# Nanobody design against a T9SS type A sorting domain

The site on this T9SS type A sorting domain-containing protein from Soonwooa sp. poses a problem of mixed chemistry. Hydrophobic side chains lie beside long, positively charged ones on its strands, and a neighbouring loop exposes polar backbone. A binder has to cover the nonpolar surface while leaving the polar groups either water or a partner.

Target sequence: MVASNGVKASKLTVNVYPNLVIDDINIDLRTSKDGVAKIELYSLDGKLLKYENENLSNGINHIKVVFAQAAKGTKNLILVINTPEGNRISKKLVIK

Starting nanobody: EVQLVESGGGLVQAGGSLRLSCVASGIDFSISFLAWYRQPPGNERDWVATIFGDFPFYADSVKGRFTVSRDNAKNTLYLQMNSLEPEDTATYYCWDVFDEIWGQGTLVTVSS

Predicted complex (target, then binder):
Amino acid sequence: MVASNGVKASKLTVNVYPNLVIDDINIDLRTSKDGVAKIELYSLDGKLLKYENENLSNGINHIKVVFAQAAKGTKNLILVINTPEGNRISKKLVIK
Amino acid sequence: EVQLVESGGGLVQAGGSLRLSCVASGIDFSISFLAWYRQPPGNERDWVATIFGDFPFYADSVKGRFTVSRDNAKNTLYLQMNSLEPEDTATYYCWDVFDEIWGQGTLVTVSS
């Protein structure tokens, strides 16, 4: 028996913080391959406010999105992350 | 391909109710970003309501009177409209944000 305190490696795929956002969104994202992620911010009525492309590596990636000008006057945003694997992850954000 | 078909419009008296449906085909409804818009006669399309995940959002003019919902098993977006006013007269469209596809619309006429 390997001396193991096994850690479940699949517990977290994406984490977006803070929950109340001022200027920046932080994204911790696990990917299964190298490639480009497309990160988009939408208003609730479906208008695209901002997008960025990020080069990611296989494994855990940390992404910071600066959006203060894009979100001016908006209380709610929809964050969409299109991963290199072709997955789409969406989160609602509240702007302070 | 991707198609959105609205139904449920008609003529209703002020204070009445209607339920609109938008049936989607060619999309994965569970991961879609869908909204209701309306176009009053001679005017631009105005946002009415959005549903994102399980969270509904509304334009101020319809809060408390309209309810957006969806049934993923039926690929259908709903708009329940209560306490209708003549100002709600419009063609109502569903909008698929990611695919940039509009339905053909359903006309709602609210008479005083």
């Amino acid at each position: 028996m390997v001396a193991s305190n096994g850690v479940k490696a699949s517990k977290l795929t994406v984490n977006v913080y803070p929950n109340l956002v001022i200027d920046d969104i932080n994204i911790d994202l696990r990917t299964s391959k190298d490639g480009v992620a497309k990160i988009e911010l939408y208003s609730l009525d479906g208008k695209l406010l901002k997008y960025e492309n990020e080069n990611l590596s296989n494994g855990i990636n940390h992404i910071k999105v600066v959006f203060a000008q894009a979100a001016k006057g908006t209380k709610n945003l929809i964050l969409v992350i299109n991963t290199p694997e072709g997955n789409r992850i969406s989160k609602k954000l509240v702007i302070k | 391909e991707v198609q959105l078909v609205e139904s449920g419009g008609g003529l209703v008296q002020a204070g009445g109710s209607l339920r609109l449906s938008c049936v989607a085909s060619g999309i994965d409804f569970s991961i879609s970003f869908l909204a209701w818009y309306r176009q009053p006669p001679g005017n631009e399309r105005d946002w009415v309501a959005t549903i994102f995940g399980d969270f509904p959002f509304y334009a101020d003019s319809v809060k408390g009177r309209f309810t957006v919902s969806r049934d993923n098993a039926k690929n259908t977006l709903y708009l329940q409209m209560n306490s209708l006013e003549p100002e709600d007269t419009a063609t109502y469209y569903c909008w698929d944000v990611f695919d940039e596809i509009w339905g053909q619309g359903t006309l709602v006429t609210v008479s005083s």

Numbering runs sequentially along each chain, without an antibody scheme. All structures and outcomes here are computed, and no experiment backs the statements about binding.

At the start, binder framework residues Y37 and T50 hydrogen bond to the backbone of target loop residues D45 and L44, respectively, while binder W47 rests against both. Binder F33, F52, F57, V97 and F98 spread across the loop and strands.

## Design 1

Relative to the starting sequence, S32I/F52L/G53N/F55W makes the nanobody a better predicted binder. In CDR2, L52 keeps target I78 and S90 but gives up K91. The previously idle positions 53 and 55 now engage: N53 hydrogen bonds to target S90, and W55 lies against target K91 and K92, where a broad indole plausibly suits the lysines' hydrocarbon stems.

I32 in CDR1 makes no lasting contact, while binder I31 gains target R88 and binder F57 gains target I78. No single mutation can take the credit, and all four pass into the parent sequence, the best design so far.

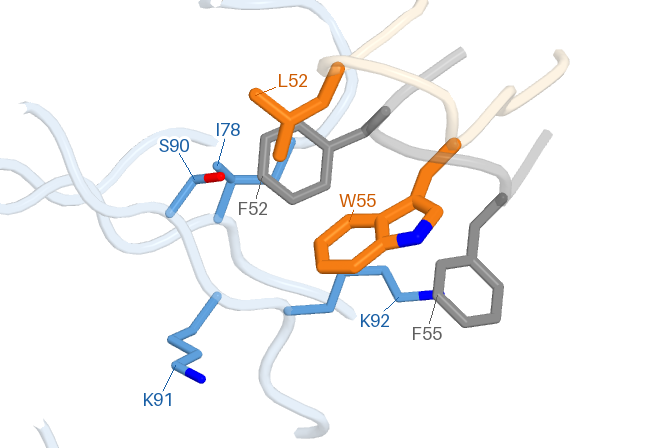
F52L and F55W beside target I78, S90, K91 and K92, with old side chains gray, new ones orange and target residues blue. These views use one predicted model apiece and draw its polar contacts as dashes; the text goes by what most predictions agree on, which may be fewer bonds.

## Design 2

With F33H/N53H, the nanobody is predicted to end up binding far worse, and it cannot be placed reliably on the target. In the parent sequence, CDR1 residue F33 covers target Y42, G46 and I78, and N53 bonds to target S90. A smaller, more polar histidine may cover that patch poorly, though either mutation could be responsible.

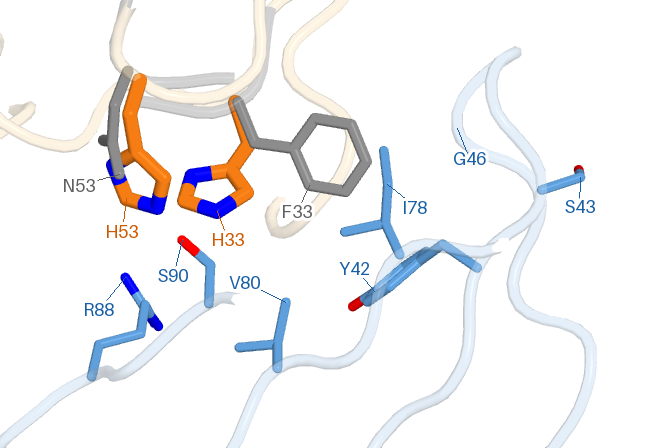
F33H/N53H laid onto the earlier design's pose, near target Y42, G46, I78 and S90.

## Design 3

For the F57R/F98L variant, predicted binding strength shrinks sharply, and no dependable binding mode emerges. The parent's F57 in CDR2 contacts target L44, I78 and K92, and F98 in CDR3 contacts target V80 and R88. Arginine would bring positive charge to a hydrophobic spot beside a lysine, while leucine offers less flat surface than phenylalanine. Neither is kept.

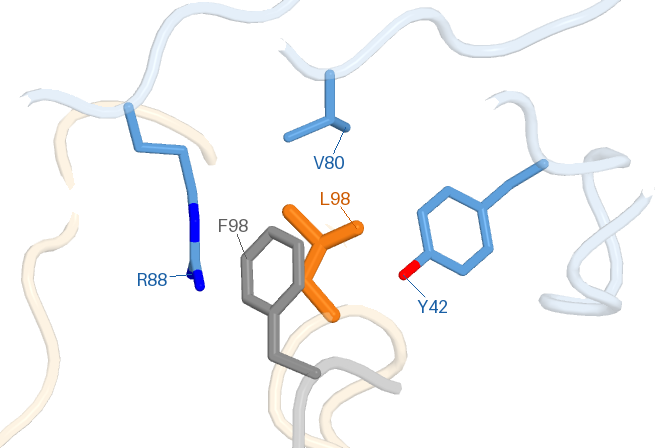
F98L with target Y42, V80 and R88.

## Design 4

Compared with the parent sequence, F33W/L52H/V97L/F98L makes a much poorer binder in the prediction, with no trustworthy placement. The original residues together cover target Y42, G46, I78, V80, R88 and S90. Extra bulk at binder positions 33 and 97 may crowd their shared patch, and H52 adds polarity near target I78, but these effects cannot be separated from losing the ring at binder position 98.

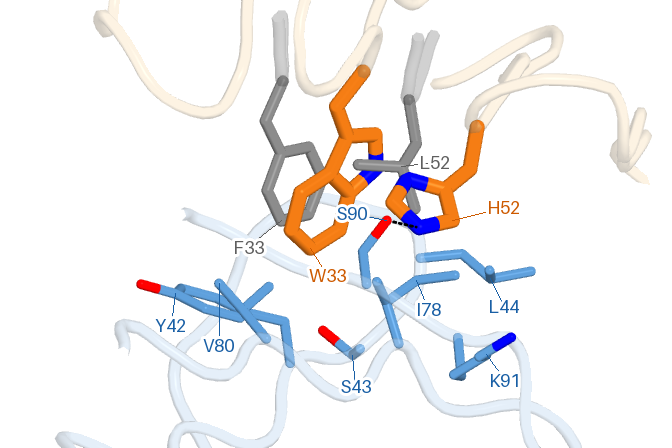
F33W and L52H among target Y42, L44, I78, V80 and S90.

## Design 5

As for W55F/F57V, modelled binding ends up far worse. F55 loses the tryptophan's hold on target K91 and K92, and V57 retains target L44 but no longer reaches I78 or K92. Shrinking both CDR2 side chains appears to leave the lysine end of the site uncovered. The parent sequence stays.

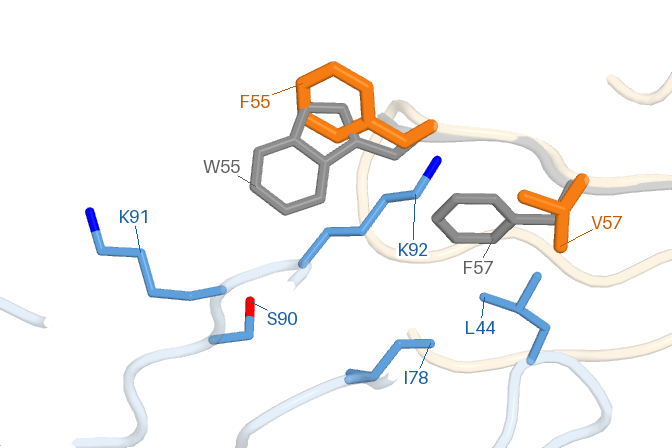
W55F/F57V with target L44, I78, S90, K91 and K92.

## Design 6

For N53Q/W55Q/F98W, the computed strength of binding falls. Q53 only grazes target R88 and S90, losing the hydrogen bond, and Q55 leaves the target lysines. W98 keeps target V80 and R88 and adds a hydrogen bond to Y42, while binder W95 replaces F33 against target G46. The CDR2 losses may outweigh these gains, so the value of W98 alone remains open.

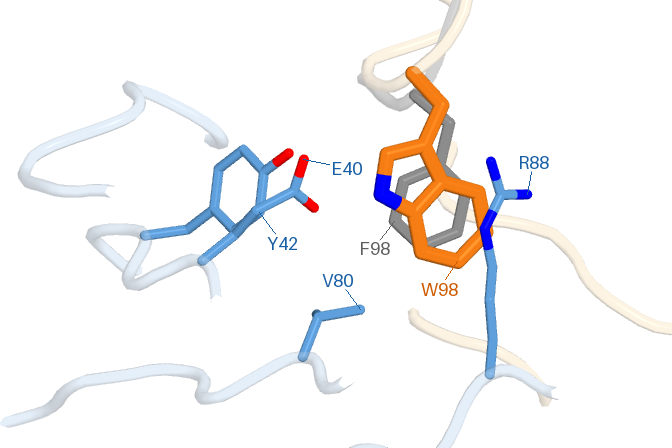
F98W beside target E40, Y42, V80 and R88.

## Design 7

Relative to the parent sequence, W55Y/F57Y gives a roughly equivalent predicted binder and is not adopted. Y55 has no stable contact with the target lysines, while Y57 holds target L44 and K92 but drops I78. The W55 contacts thus seem dispensable in this setting, and the contrast with design 5 suggests that a ring at binder position 57 reaching target K92 matters.

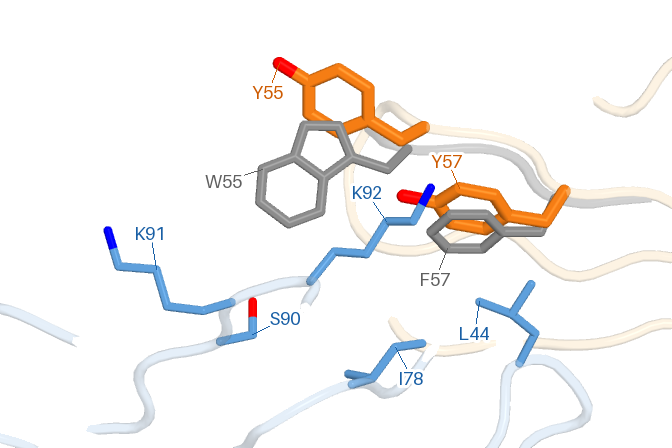
W55Y/F57Y with target L44, I78, S90, K91 and K92.

## Design 8

With F33Y/N53D/F57I/F98G, the nanobody is expected to bind far worse, and its position on the target is unresolved. Glycine removes the side chain that meets target V80 and R88, and isoleucine removes the ring spanning target L44, I78 and K92. Lost packing is a plausible cause, although the new hydroxyl and charge at binder positions 33 and 53 may contribute.

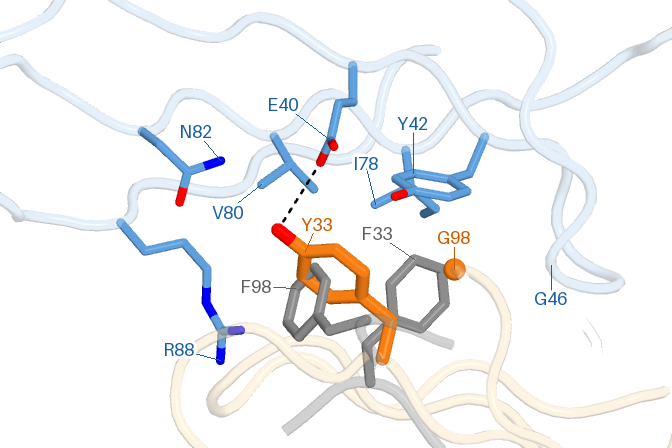
F33Y and F98G near target Y42, G46, I78, V80 and R88.

## Design 9

For the F33N/F57N variant, predicted affinity drops steeply, with no credible complex to inspect. Both parent phenylalanines touch target I78, and between them they also cover Y42, L44, G46 and K92. Small polar amides probably replace little of that hydrophobic burial.

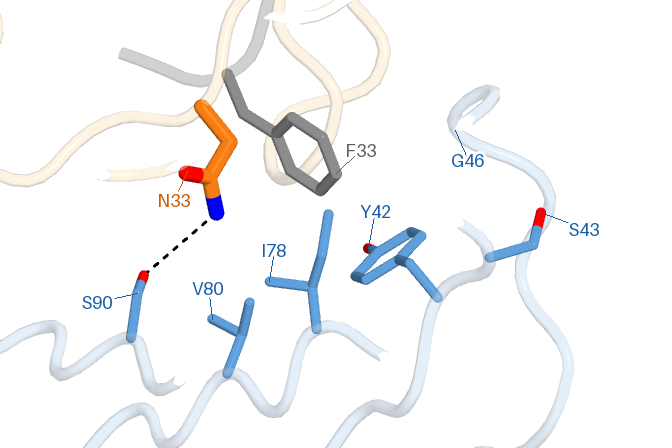
F33N with target Y42, S43, G46, I78, V80 and S90.

## Design 10

Against the parent sequence, still design 1, I31L/P56T/E100N makes a better predicted binder. L31 in CDR1 merely brushes target R88, which I31 leans on. Position 56 in CDR2 and position 100 in CDR3 make no persistent contact before or after, while binder W95 gains target G46. These contacts do not clearly explain the improvement. This design becomes the parent sequence.

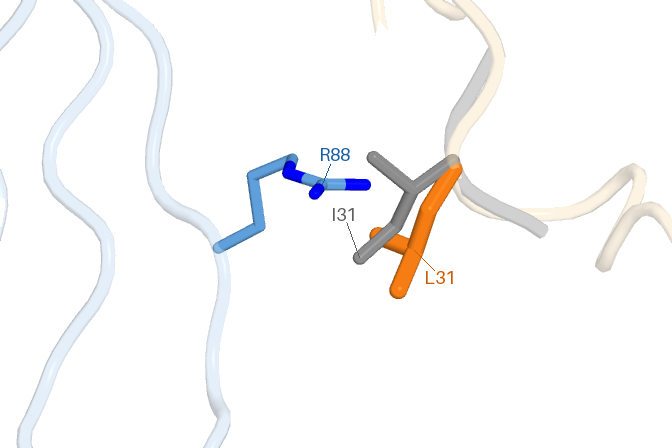
I31L beside target R88.

## Design 11

As for L52I/W55I/F57Q/F98Y, the nanobody ends up binding far worse in the model. I52 keeps target I78 and trades S90 for L44, I55 holds target K92 without K91, and Q57 holds target L44 without K92. Y98 preserves contact with target V80 and R88. Thinner CDR2 coverage, with both rings gone, is the likelier cause.

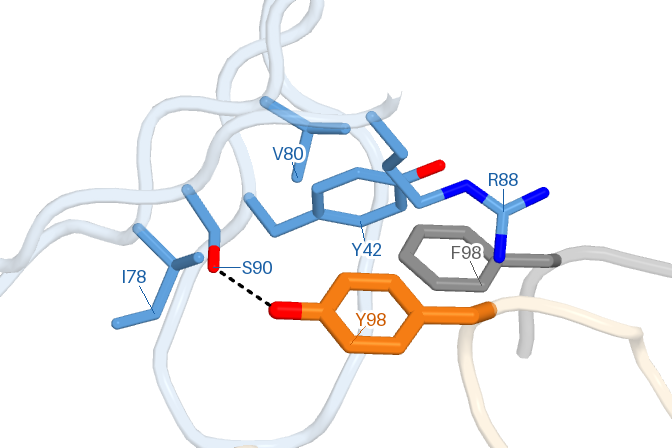
F98Y among target Y42, I78, V80, R88 and S90.

## Design 12

For the F29G/D99R variant, predicted binding strength grows. Neither position 29 in CDR1 nor position 99 in CDR3 steadily touches the target in either form, and binder N53 loses its hydrogen bond to target S90. The contacts leave the gain unexplained, though an indirect effect on loop shape is possible. Both mutations join the parent sequence.

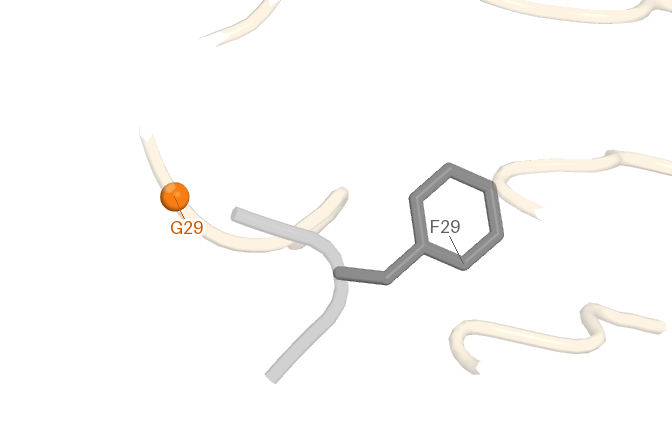
F29G with the old binder laid onto the new pose and no target residue close enough to draw.

## Design 13

Relative to the new parent sequence, L52A/W55S/F57S/V97A makes a far poorer predicted binder that finds no convincing orientation. In the parent, L52 meets target I78, W55 spans target S90 to K92, F57 meets target L44 and K92, and V97 meets target Y42 and G46. Shortening all four presumably strips away too much packing surface.

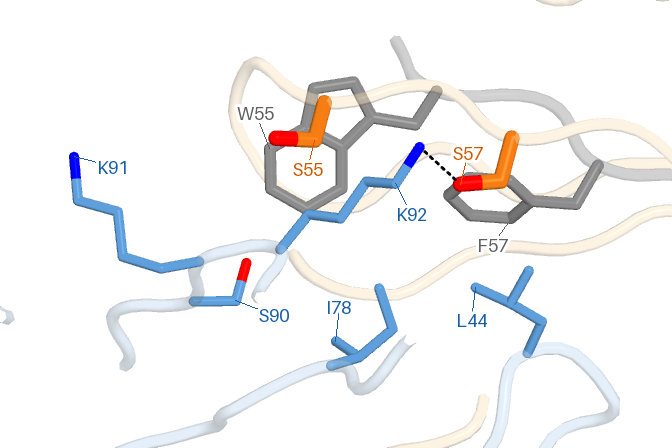
W55S and F57S with target L44, I78, S90, K91 and K92.

## Design 14

With F33Y/L52A/F98I, computed binding ends up far worse. Y33 keeps target Y42 and I78 and adds hydrogen bonds to the backbone of S43, L44 and G46. Binder N53 regains target S90, and binder I32 settles against target R88.

However, A52 scarcely reaches target I78, I98 loses the contact with target Y42 that F98 makes in this parent, and binder R99 approaches the like charge of target R88. The added hydrogen bonds apparently fail to offset poorer packing and possible repulsion.

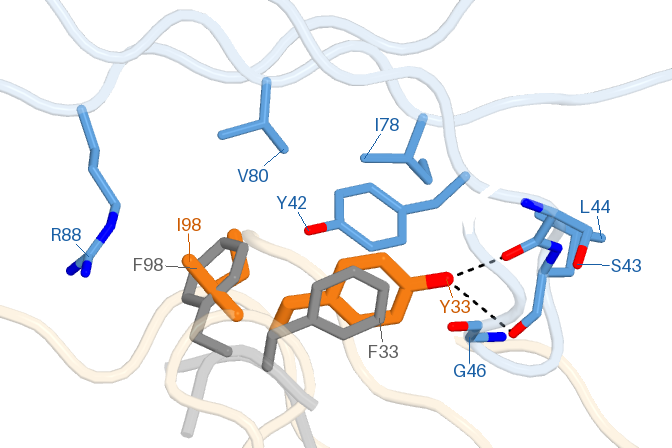
F33Y and F98I with target Y42, S43, L44, G46, I78, V80 and R88.

## Design 15

For I32L/W55L/F57W, expected binding strength shrinks greatly. L55 loses the tryptophan's contacts with target S90, K91 and K92. Yet L32 sits more firmly on target R88, W57 adds target I78 to L44 and K92, and N53 bonds to target S90 again. Because design 7 tolerates lost contact at binder position 55, that loss is an incomplete explanation; the bulk of W57 may also be unfavorable.

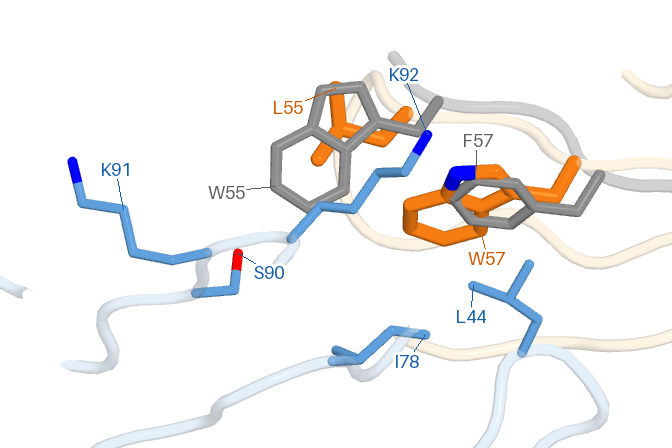
W55L and F57W beside target L44, I78, S90, K91 and K92.

## Design 16

Compared with the parent sequence, S30G/D54E yields an approximately equivalent predicted binder. Neither position 30 in CDR1 nor position 54 in CDR2 holds a target contact before or after, consistent with the neutral result. The parent sequence is retained.

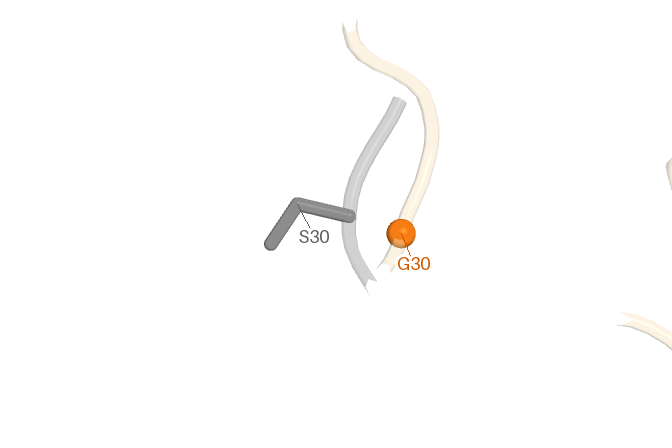
S30G, with no target residue near enough to draw.

## What this target wants from a binder

The best overall is design 12, carrying F29G/I31L/S32I/F52L/G53N/F55W/P56T/D99R/E100N. It is predicted to bind far better than the start, with moderate confidence in the modelled interface.

Final sequence: EVQLVESGGGLVQAGGSLRLSCVASGIDGSLIFLAWYRQPPGNERDWVATILNDWTFYADSVKGRFTVSRDNAKNTLYLQMNSLEPEDTATYYCWDVFRNIWGQGTLVTVSS

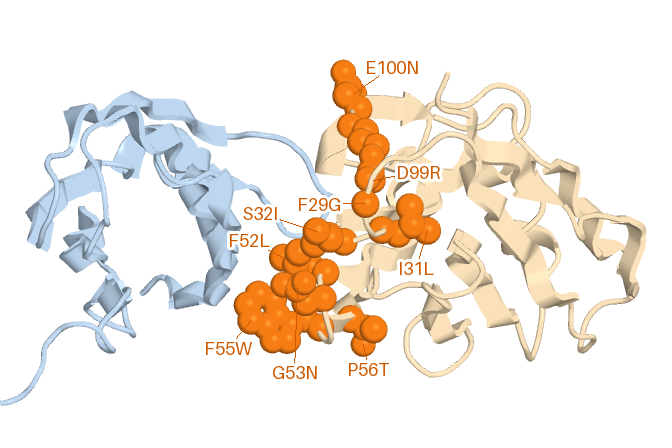
The whole final complex, with the target pale blue, the binder pale orange and side chains that differ from the start as orange spheres.

The predictions favor a broad hydrophobic and aromatic face. Binder F33 covers target Y42, G46 and I78, F98 covers target Y42, V80 and R88, and the aliphatic L52 and V97 fill in at target I78 and Y42, respectively. At binder position 57, phenylalanine or possibly tyrosine spans target L44 and K92. Tryptophan at binder position 55 best covers the target lysines, although tyrosine is tolerated together with Y57.

Binder Y37 and T50 hydrogen bond to the target loop's backbone, with W47 and W95 packing alongside. None of these is mutated, so their importance is inferred from contacts alone.

The predictions disfavor shrinking several packing residues together or making them strongly polar, and extra hydrogen bonds do not rescue the designs that lose packing. Positive charge close to target R88 or K92 also deserves caution. CDR positions with little direct contact are worth varying, since they can improve predicted binding. Every design combines mutations, so these preferences are firmer for the surface as a whole than for any single residue.